# Fitting a minibinder to a DUF2750 protein

A lysine on the last helix of the target, a DUF2750 domain-containing protein from Colwelliaceae, offers a binder both a charged tip and a greasy stem. Around it lie hydrophobic side chains, another lysine and an acidic neighbouring helix.

Target sequence: MTEQDLDTYLDTINEEQRLYALTTSEGDWVVCDSDQDFNDVMPLWADAEQAKSFCVEQWQDYQVGEISLEQFLEEWVGDLNEDNVGIGMNWRLDQVGLELNAIDFAKLLVKAL

Starting binder: SLRLIPWLDFLRFLRDFYRAGMRAGAEAGMTPEEADRVLDGILEKAFQAYFKLKKEIEELNRRLSQ

Predicted starting complex, target first:
Amino acid sequence: MTEQDLDTYLDTINEEQRLYALTTSEGDWVVCDSDQDFNDVMPLWADAEQAKSFCVEQWQDYQVGEISLEQFLEEWVGDLNEDNVGIGMNWRLDQVGLELNAIDFAKLLVKAL
Amino acid sequence: SLRLIPWLDFLRFLRDFYRAGMRAGAEAGMTPEEADRVLDGILEKAFQAYFKLKKEIEELNRRLSQ
Repeated sequence: MTEQDLDTYLDTINEEQRLYALTTSEGDWVVCDSDQDFNDVMPLWADAEQAKSFCVEQWQDYQVGEISLEQFLEEWVGDLNEDNVGIGMNWRLDQVGLELNAIDFAKLLVKAL
Repeated sequence: SLRLIPWLDFLRFLRDFYRAGMRAGAEAGMTPEEADRVLDGILEKAFQAYFKLKKEIEELNRRLSQ
């Protein structure tokens, strides 16, 4: 993930005040195994089509869900941090998936406001 | 029930604090990277304190409702 890609990702989230994640058909939010020391990782995108592009192979039955930025920051960051759940930042199929601590992710968002 | 400062007000405060800190750092001759490093540490502590207090207040409210 380039510095330009990170800036675009954060700016889009702050401008549109929402994130995209994946859900099951029952509406449960998807998390997956961490490549680092997180218990789980929650993948999050700024672009619904980027999120949709990840719904292939074993992920093909997941759906894209929108989360308001206010709800995410207010209700989720604390719980994700407490449960040691990392953020998968803007994952793409042809790149190594970056994982970030939930507090560090929140700091990036605040700095980009 | 007891409540912590509204989340949006907290975020607005942190944004304004970060922006003011970056300006102050530049005026003091710091590079953006130096100023950001200092302010990042402060933001880290602020988020940790907010969530810790939120949990303590939630626990207190739970006990007051018993």

The 66-residue binder lays two helices across this site, where that lysine is K107. In what follows, residues numbered 70 and above are the target's, and the rest are the binder's. All structures and outcomes are computed, with no experimental confirmation.

1. Does L14W, on binder helix 1, make the association less stable? No, predicted stability is about the same. Leucine only grazes target V110, and the much larger tryptophan does no more. The starting design remains the current lead.

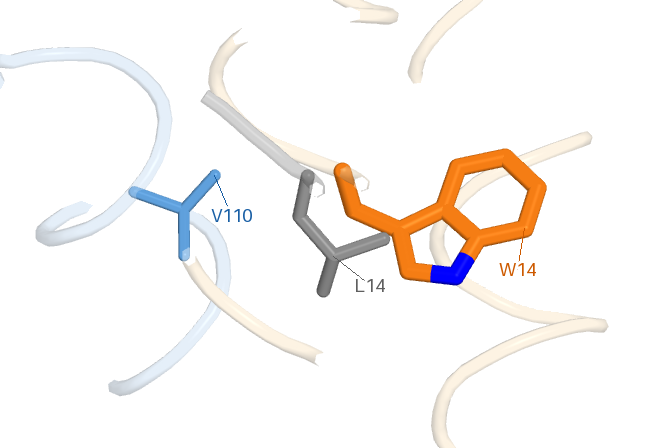
L14W beside target V110, with the old side chain gray, the new one orange and the target residue blue. In every panel, a dashed line is a polar contact in that particular model; the discussion ignores those that don't recur across predictions.

2. How does F47Y, on helix 2, affect binding? Unfavourably: predicted binding suffers. The phenylalanine nestles among target I103, A106, K107 and V110, whereas the tyrosine candidate cannot be placed reliably. This largely nonpolar patch may have little to offer a hydroxyl.

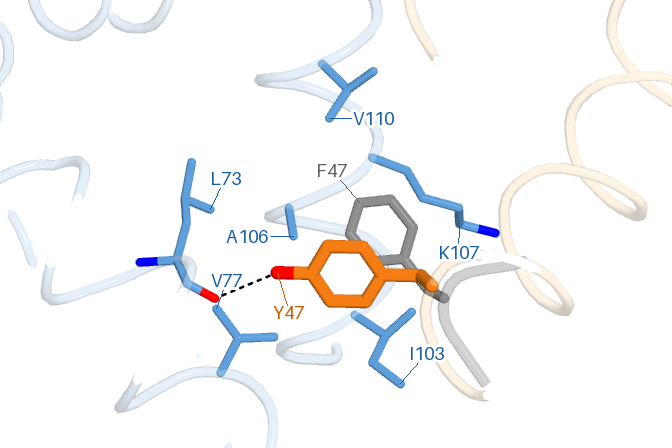
F47Y with target I103, A106, K107 and V110.

3. Is F51R, a turn further along helix 2, bad news? Yes, modelled binding is weaker. F51 rests against target V77, G78 and I103, and with arginine the binding arrangement becomes uncertain. A charged group probably suits that uncharged surface poorly.

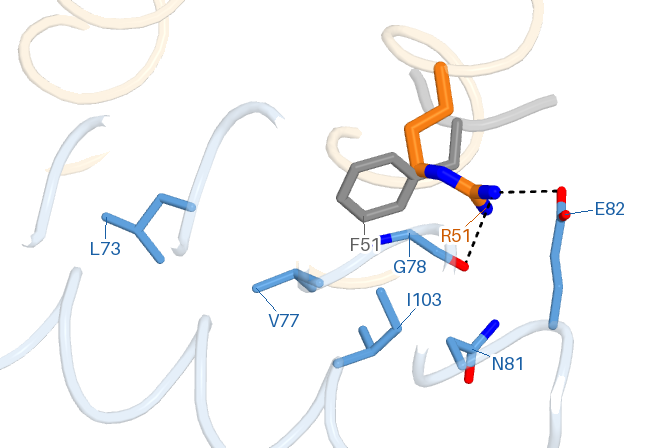
F51R near target V77, G78, E82 and I103.

4. Does F51Y destabilise the complex? No, it is predicted to be far more stable. Tyrosine keeps the ring's contacts with V77, G78 and I103 and adds a hydrogen bond to the target backbone at L73, while binder Q48 now meets I103. These additions plausibly help in this setting, and the candidate becomes the current lead.

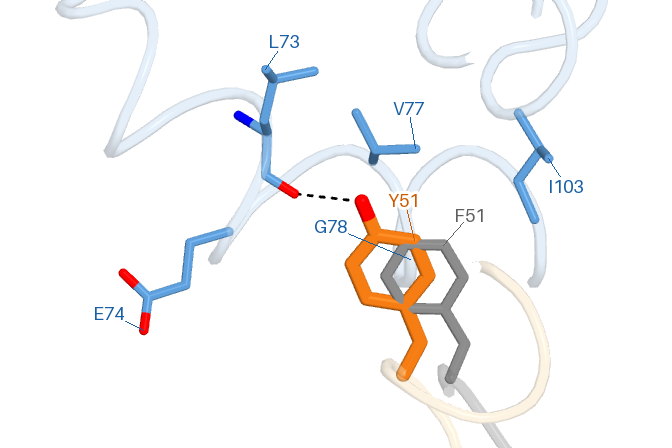
F51Y with target L73, V77, G78 and I103.

5. What is the effect of L8A/F47D? Predicted binding suffers badly. L8, on helix 1, only brushed target E70, while F47 covered the patch from I103 to V110. No dependable arrangement emerges for the pair. Burying a carboxylate is a likely culprit, although neither mutation is tested alone.

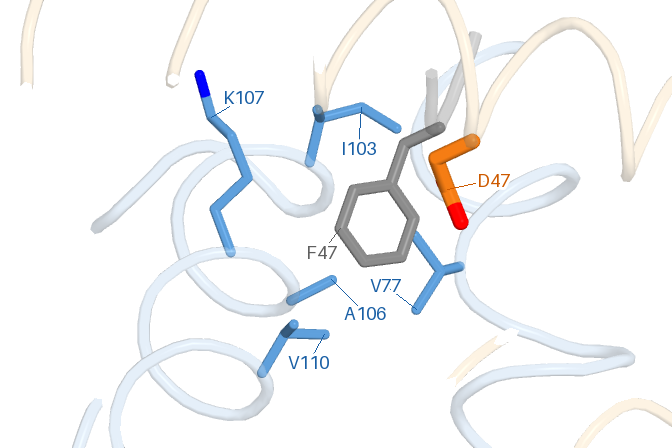
F47D facing target I103, A106, K107 and V110.

6. Is R15A/E44T bad news? No, it is good news for predicted binding. On helix 1, alanine retains contact with target L113, which binder L11 now reaches too. On helix 2, threonine trades a salt bridge to K107 for a hydrogen bond and removes a negative charge near target D104. Closer packing or reduced repulsion could explain the gain, and both mutations join the current lead.

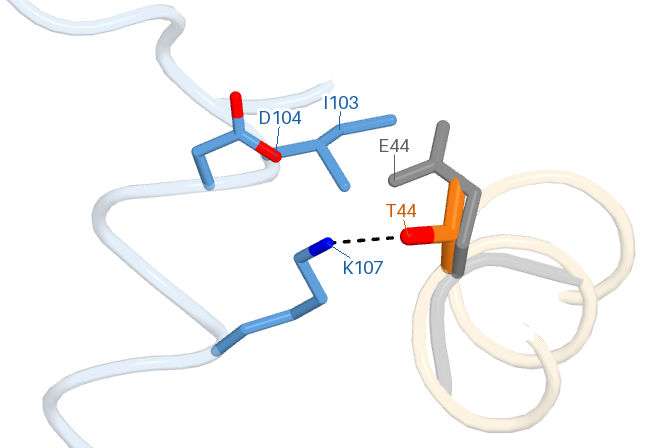
E44T near target I103, D104 and K107.

7. Does L43D, on helix 2, loosen the association? Yes, predicted stability falls sharply. Leucine lies against target K107 and K111, and with aspartate the binder finds no convincing position. An acid looks attractive beside lysines, but this position probably needs to cover their hydrocarbon stems.

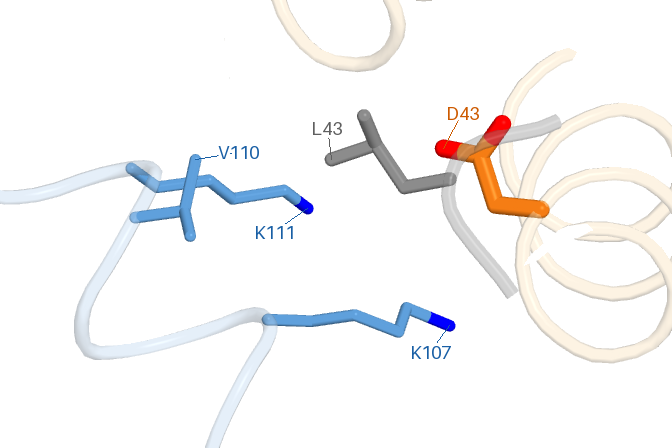
L43D with target K107, V110 and K111.

8. How does the opposite charge, L43R, fare? Modelled binding is again far worse, with no trustworthy placement to replace leucine's fit against the lysines. Since both charges do poorly, the likely requirement is a nonpolar side chain.

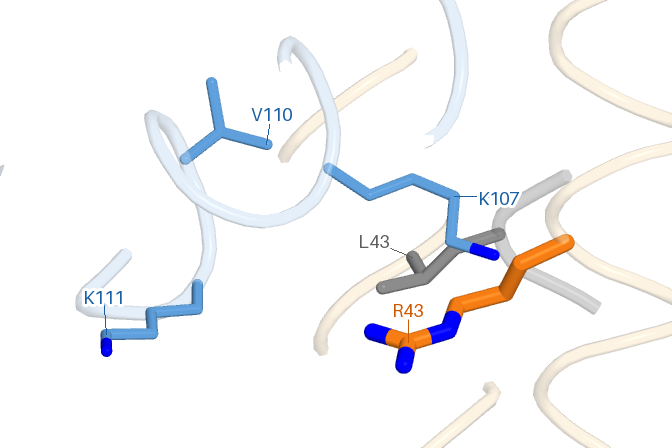
L43R with target K107, V110 and K111.

9. Is T44D bad news? It is neither good nor bad in the prediction. Aspartate restores the salt bridge to target K107 but also puts negative charge back near D104. The effects may cancel, or this position may matter little. The current lead keeps threonine.

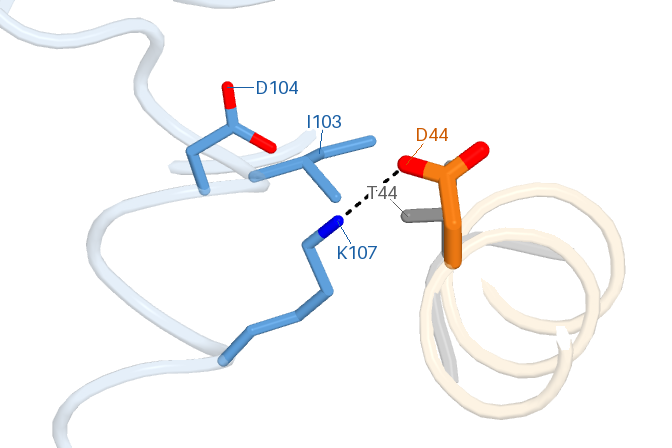
T44D near target I103, D104 and K107.

10. Does W7I, on helix 1, make the complex less stable? No, computed stability rises greatly. Tryptophan leaned on target E70, L73 and E74. Isoleucine keeps L73 and E74 and gains a backbone hydrogen bond with the latter. Elsewhere, binder L11 meets L73, L14 meets V110, and Y50 hydrogen-bonds to E74, suggesting that less bulk lets both helices settle in. This is the new current lead.

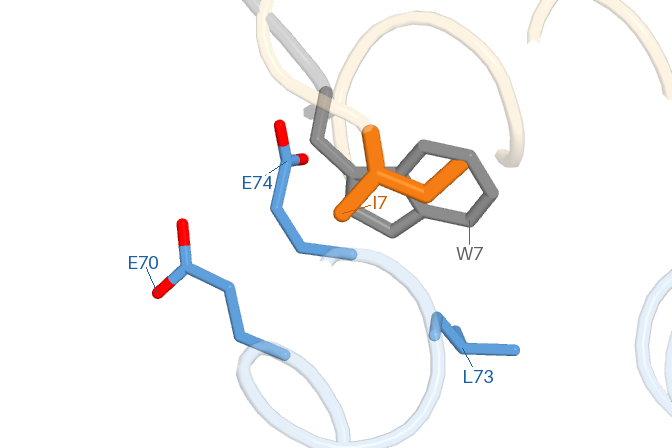
W7I beside target E70, L73 and E74.

11. What does D40E/Y51T, both on helix 2, do to binding? It is predicted to weaken it severely. Glutamate keeps the salt bridges to target K107 and K111 but approaches the like-charged D104. Threonine loses tyrosine's hydrogen bond to L73 and its contact with V77, and hardly reaches G78. The missing ring is a plausible cause, but the pair cannot be separated.

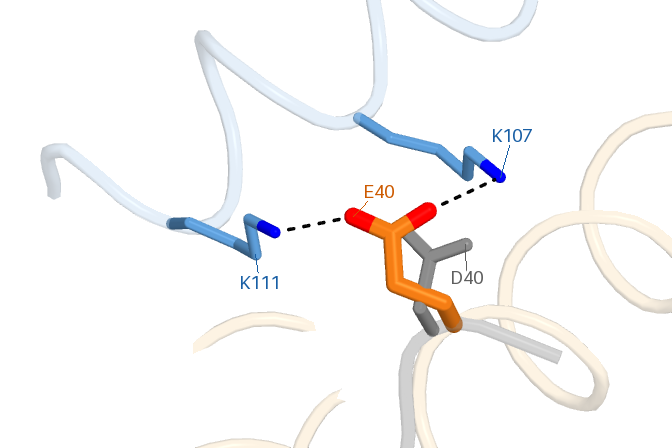
D40E with target K107 and K111.

12. Is F47N bad news? Yes, expected binding declines. Asparagine only skims target I103, A106 and K107 and loses V110, despite some new contacts elsewhere, including a salt bridge from binder K54 to E74. As with tyrosine, added polarity seems unwelcome here.

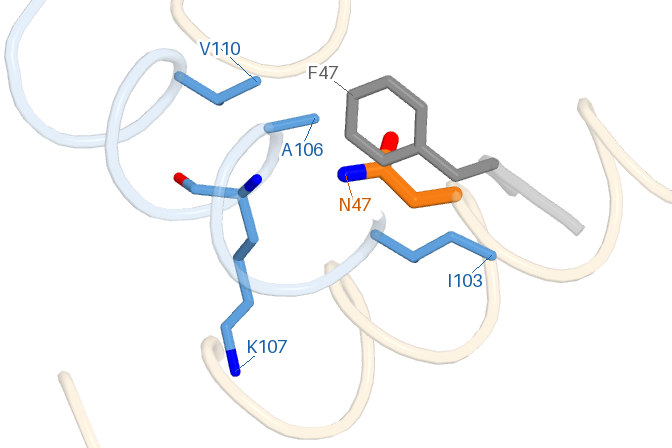
F47N facing target I103, A106, K107 and V110.

13. Does D40W destabilise the association? No, modelled stability is about the same. The salt bridges to target K107 and K111 disappear, but tryptophan spreads over D104, K107, L108 and K111, with a backbone hydrogen bond to K107. Broader contact may offset the lost charge pairing. The current lead retains D40.

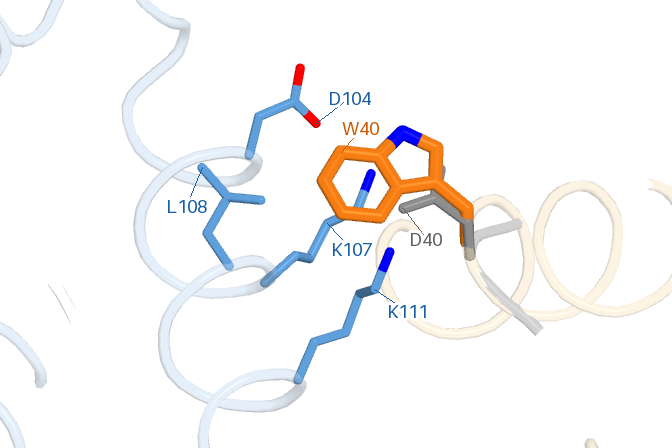
D40W with target D104, K107, L108 and K111.

14. How does L11V/D40T affect binding? The predicted effect is neutral. On helix 1, the shorter valine holds target V110 but lets go of L73 and L113. Threonine gives up the salt bridges while touching K111 and making a backbone hydrogen bond with K107. The lost contacts appear dispensable, and neither mutation is kept.

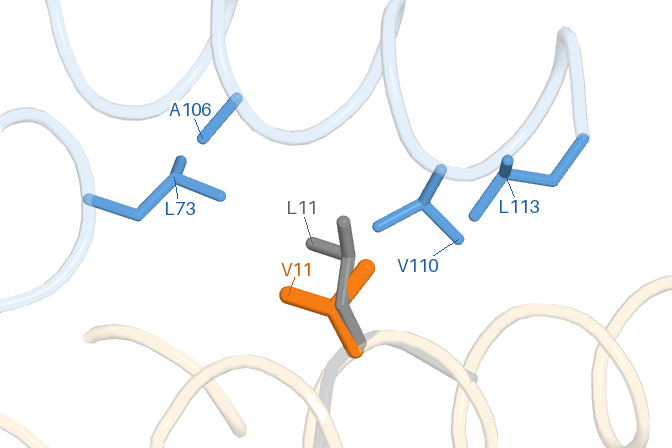
L11V near target L73, A106, V110 and L113.

15. Is L11V/E27R bad news? No, computed binding hardly moves. Valine again retains only V110, and position 27, further along helix 1, makes no lasting contact with the target with either charge. The current lead stands.

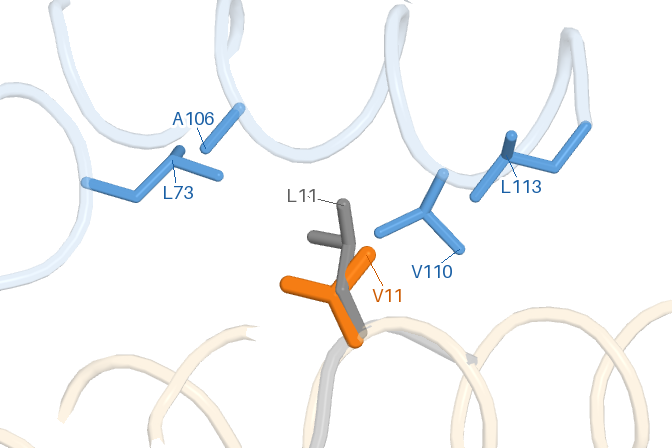
L11V with target L73, V110 and L113.

16. Does A15I make the association less stable? Yes, according to the prediction. Isoleucine adds target V110 to alanine's contact with L113, but binder L11 loses L73 and L113. The branched side chain may disturb the local fit. Those losses alone do not explain the result, since the L11V candidates tolerate them.

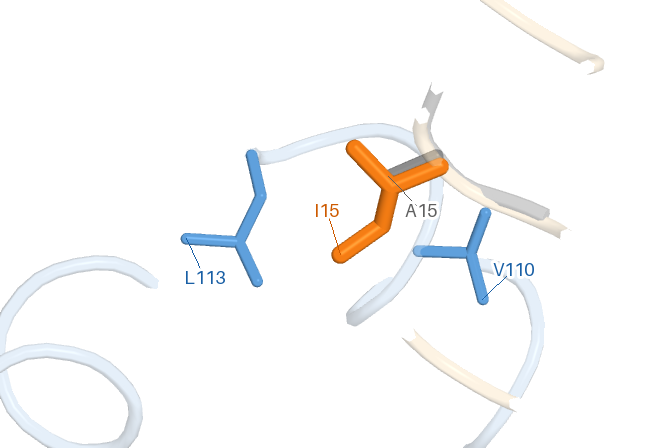
A15I beside target V110 and L113.

17. What is the effect of the reversal Y51F? Predicted binding is essentially unaltered. Phenylalanine still covers target V77 and G78 but lacks the hydrogen bond to L73. That bond seems dispensable by now, and the contacts do not explain why tyrosine mattered so much earlier. Y51 stays.

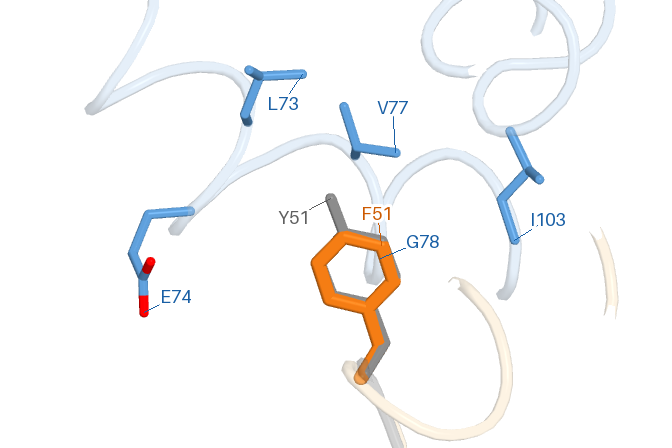
Y51F with target L73, V77, G78 and I103.

18. Is R19M, on helix 1, bad news? It is neither good nor bad for modelled binding. Arginine hydrogen-bonds to the target backbone at L113, while methionine has no consistent partner. A bond at the very end of the chain may be worth little, and the current lead is unchanged.

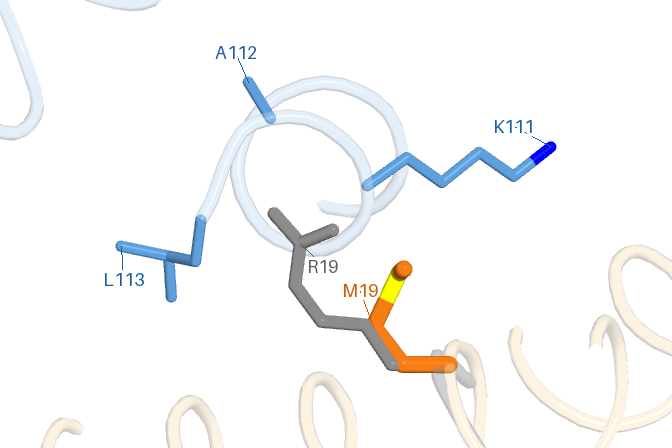
R19M near target K111, A112 and L113.

The best design overall is candidate 10, which carries W7I/R15A/E44T/F51Y. It is predicted to bind far better than the start, with a confidently modelled interface.

Final binder: SLRLIPILDFLRFLADFYRAGMRAGAEAGMTPEEADRVLDGILTKAFQAYYKLKKEIEELNRRLSQ

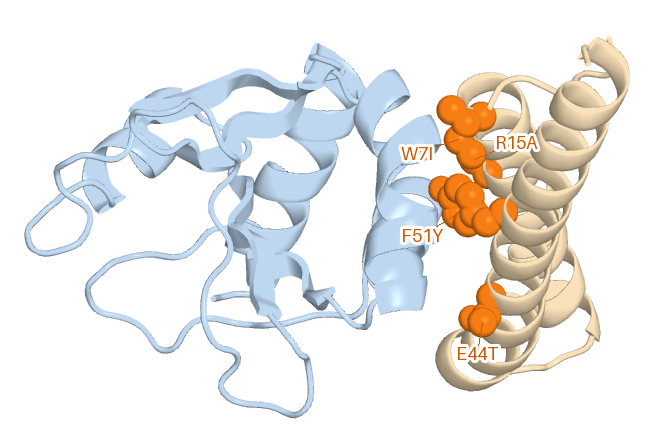
The final complex, with the target pale blue, the binder pale orange and side chains that differ from the start as orange spheres.

The predictions favour a binder with a hydrophobic core on helix 2: leucine at 43 against target K107 and K111, phenylalanine at 47 among I103, A106, K107 and V110, and an aromatic ring at 51 over V77 and G78. Tyrosine is the safer ring at 51, far better than phenylalanine in one setting and level with it in another. On helix 1, they prefer isoleucine to tryptophan at 7 and alanine to isoleucine at 15.

Around that core there is more freedom. Binder position 40 can do without its salt bridges, 44 accepts threonine or aspartate, 11 tolerates valine, and 19 can lose its hydrogen bond. For predicted binding, the things to avoid are either charge at 43, polar groups at 47 and giving up the ring at 51.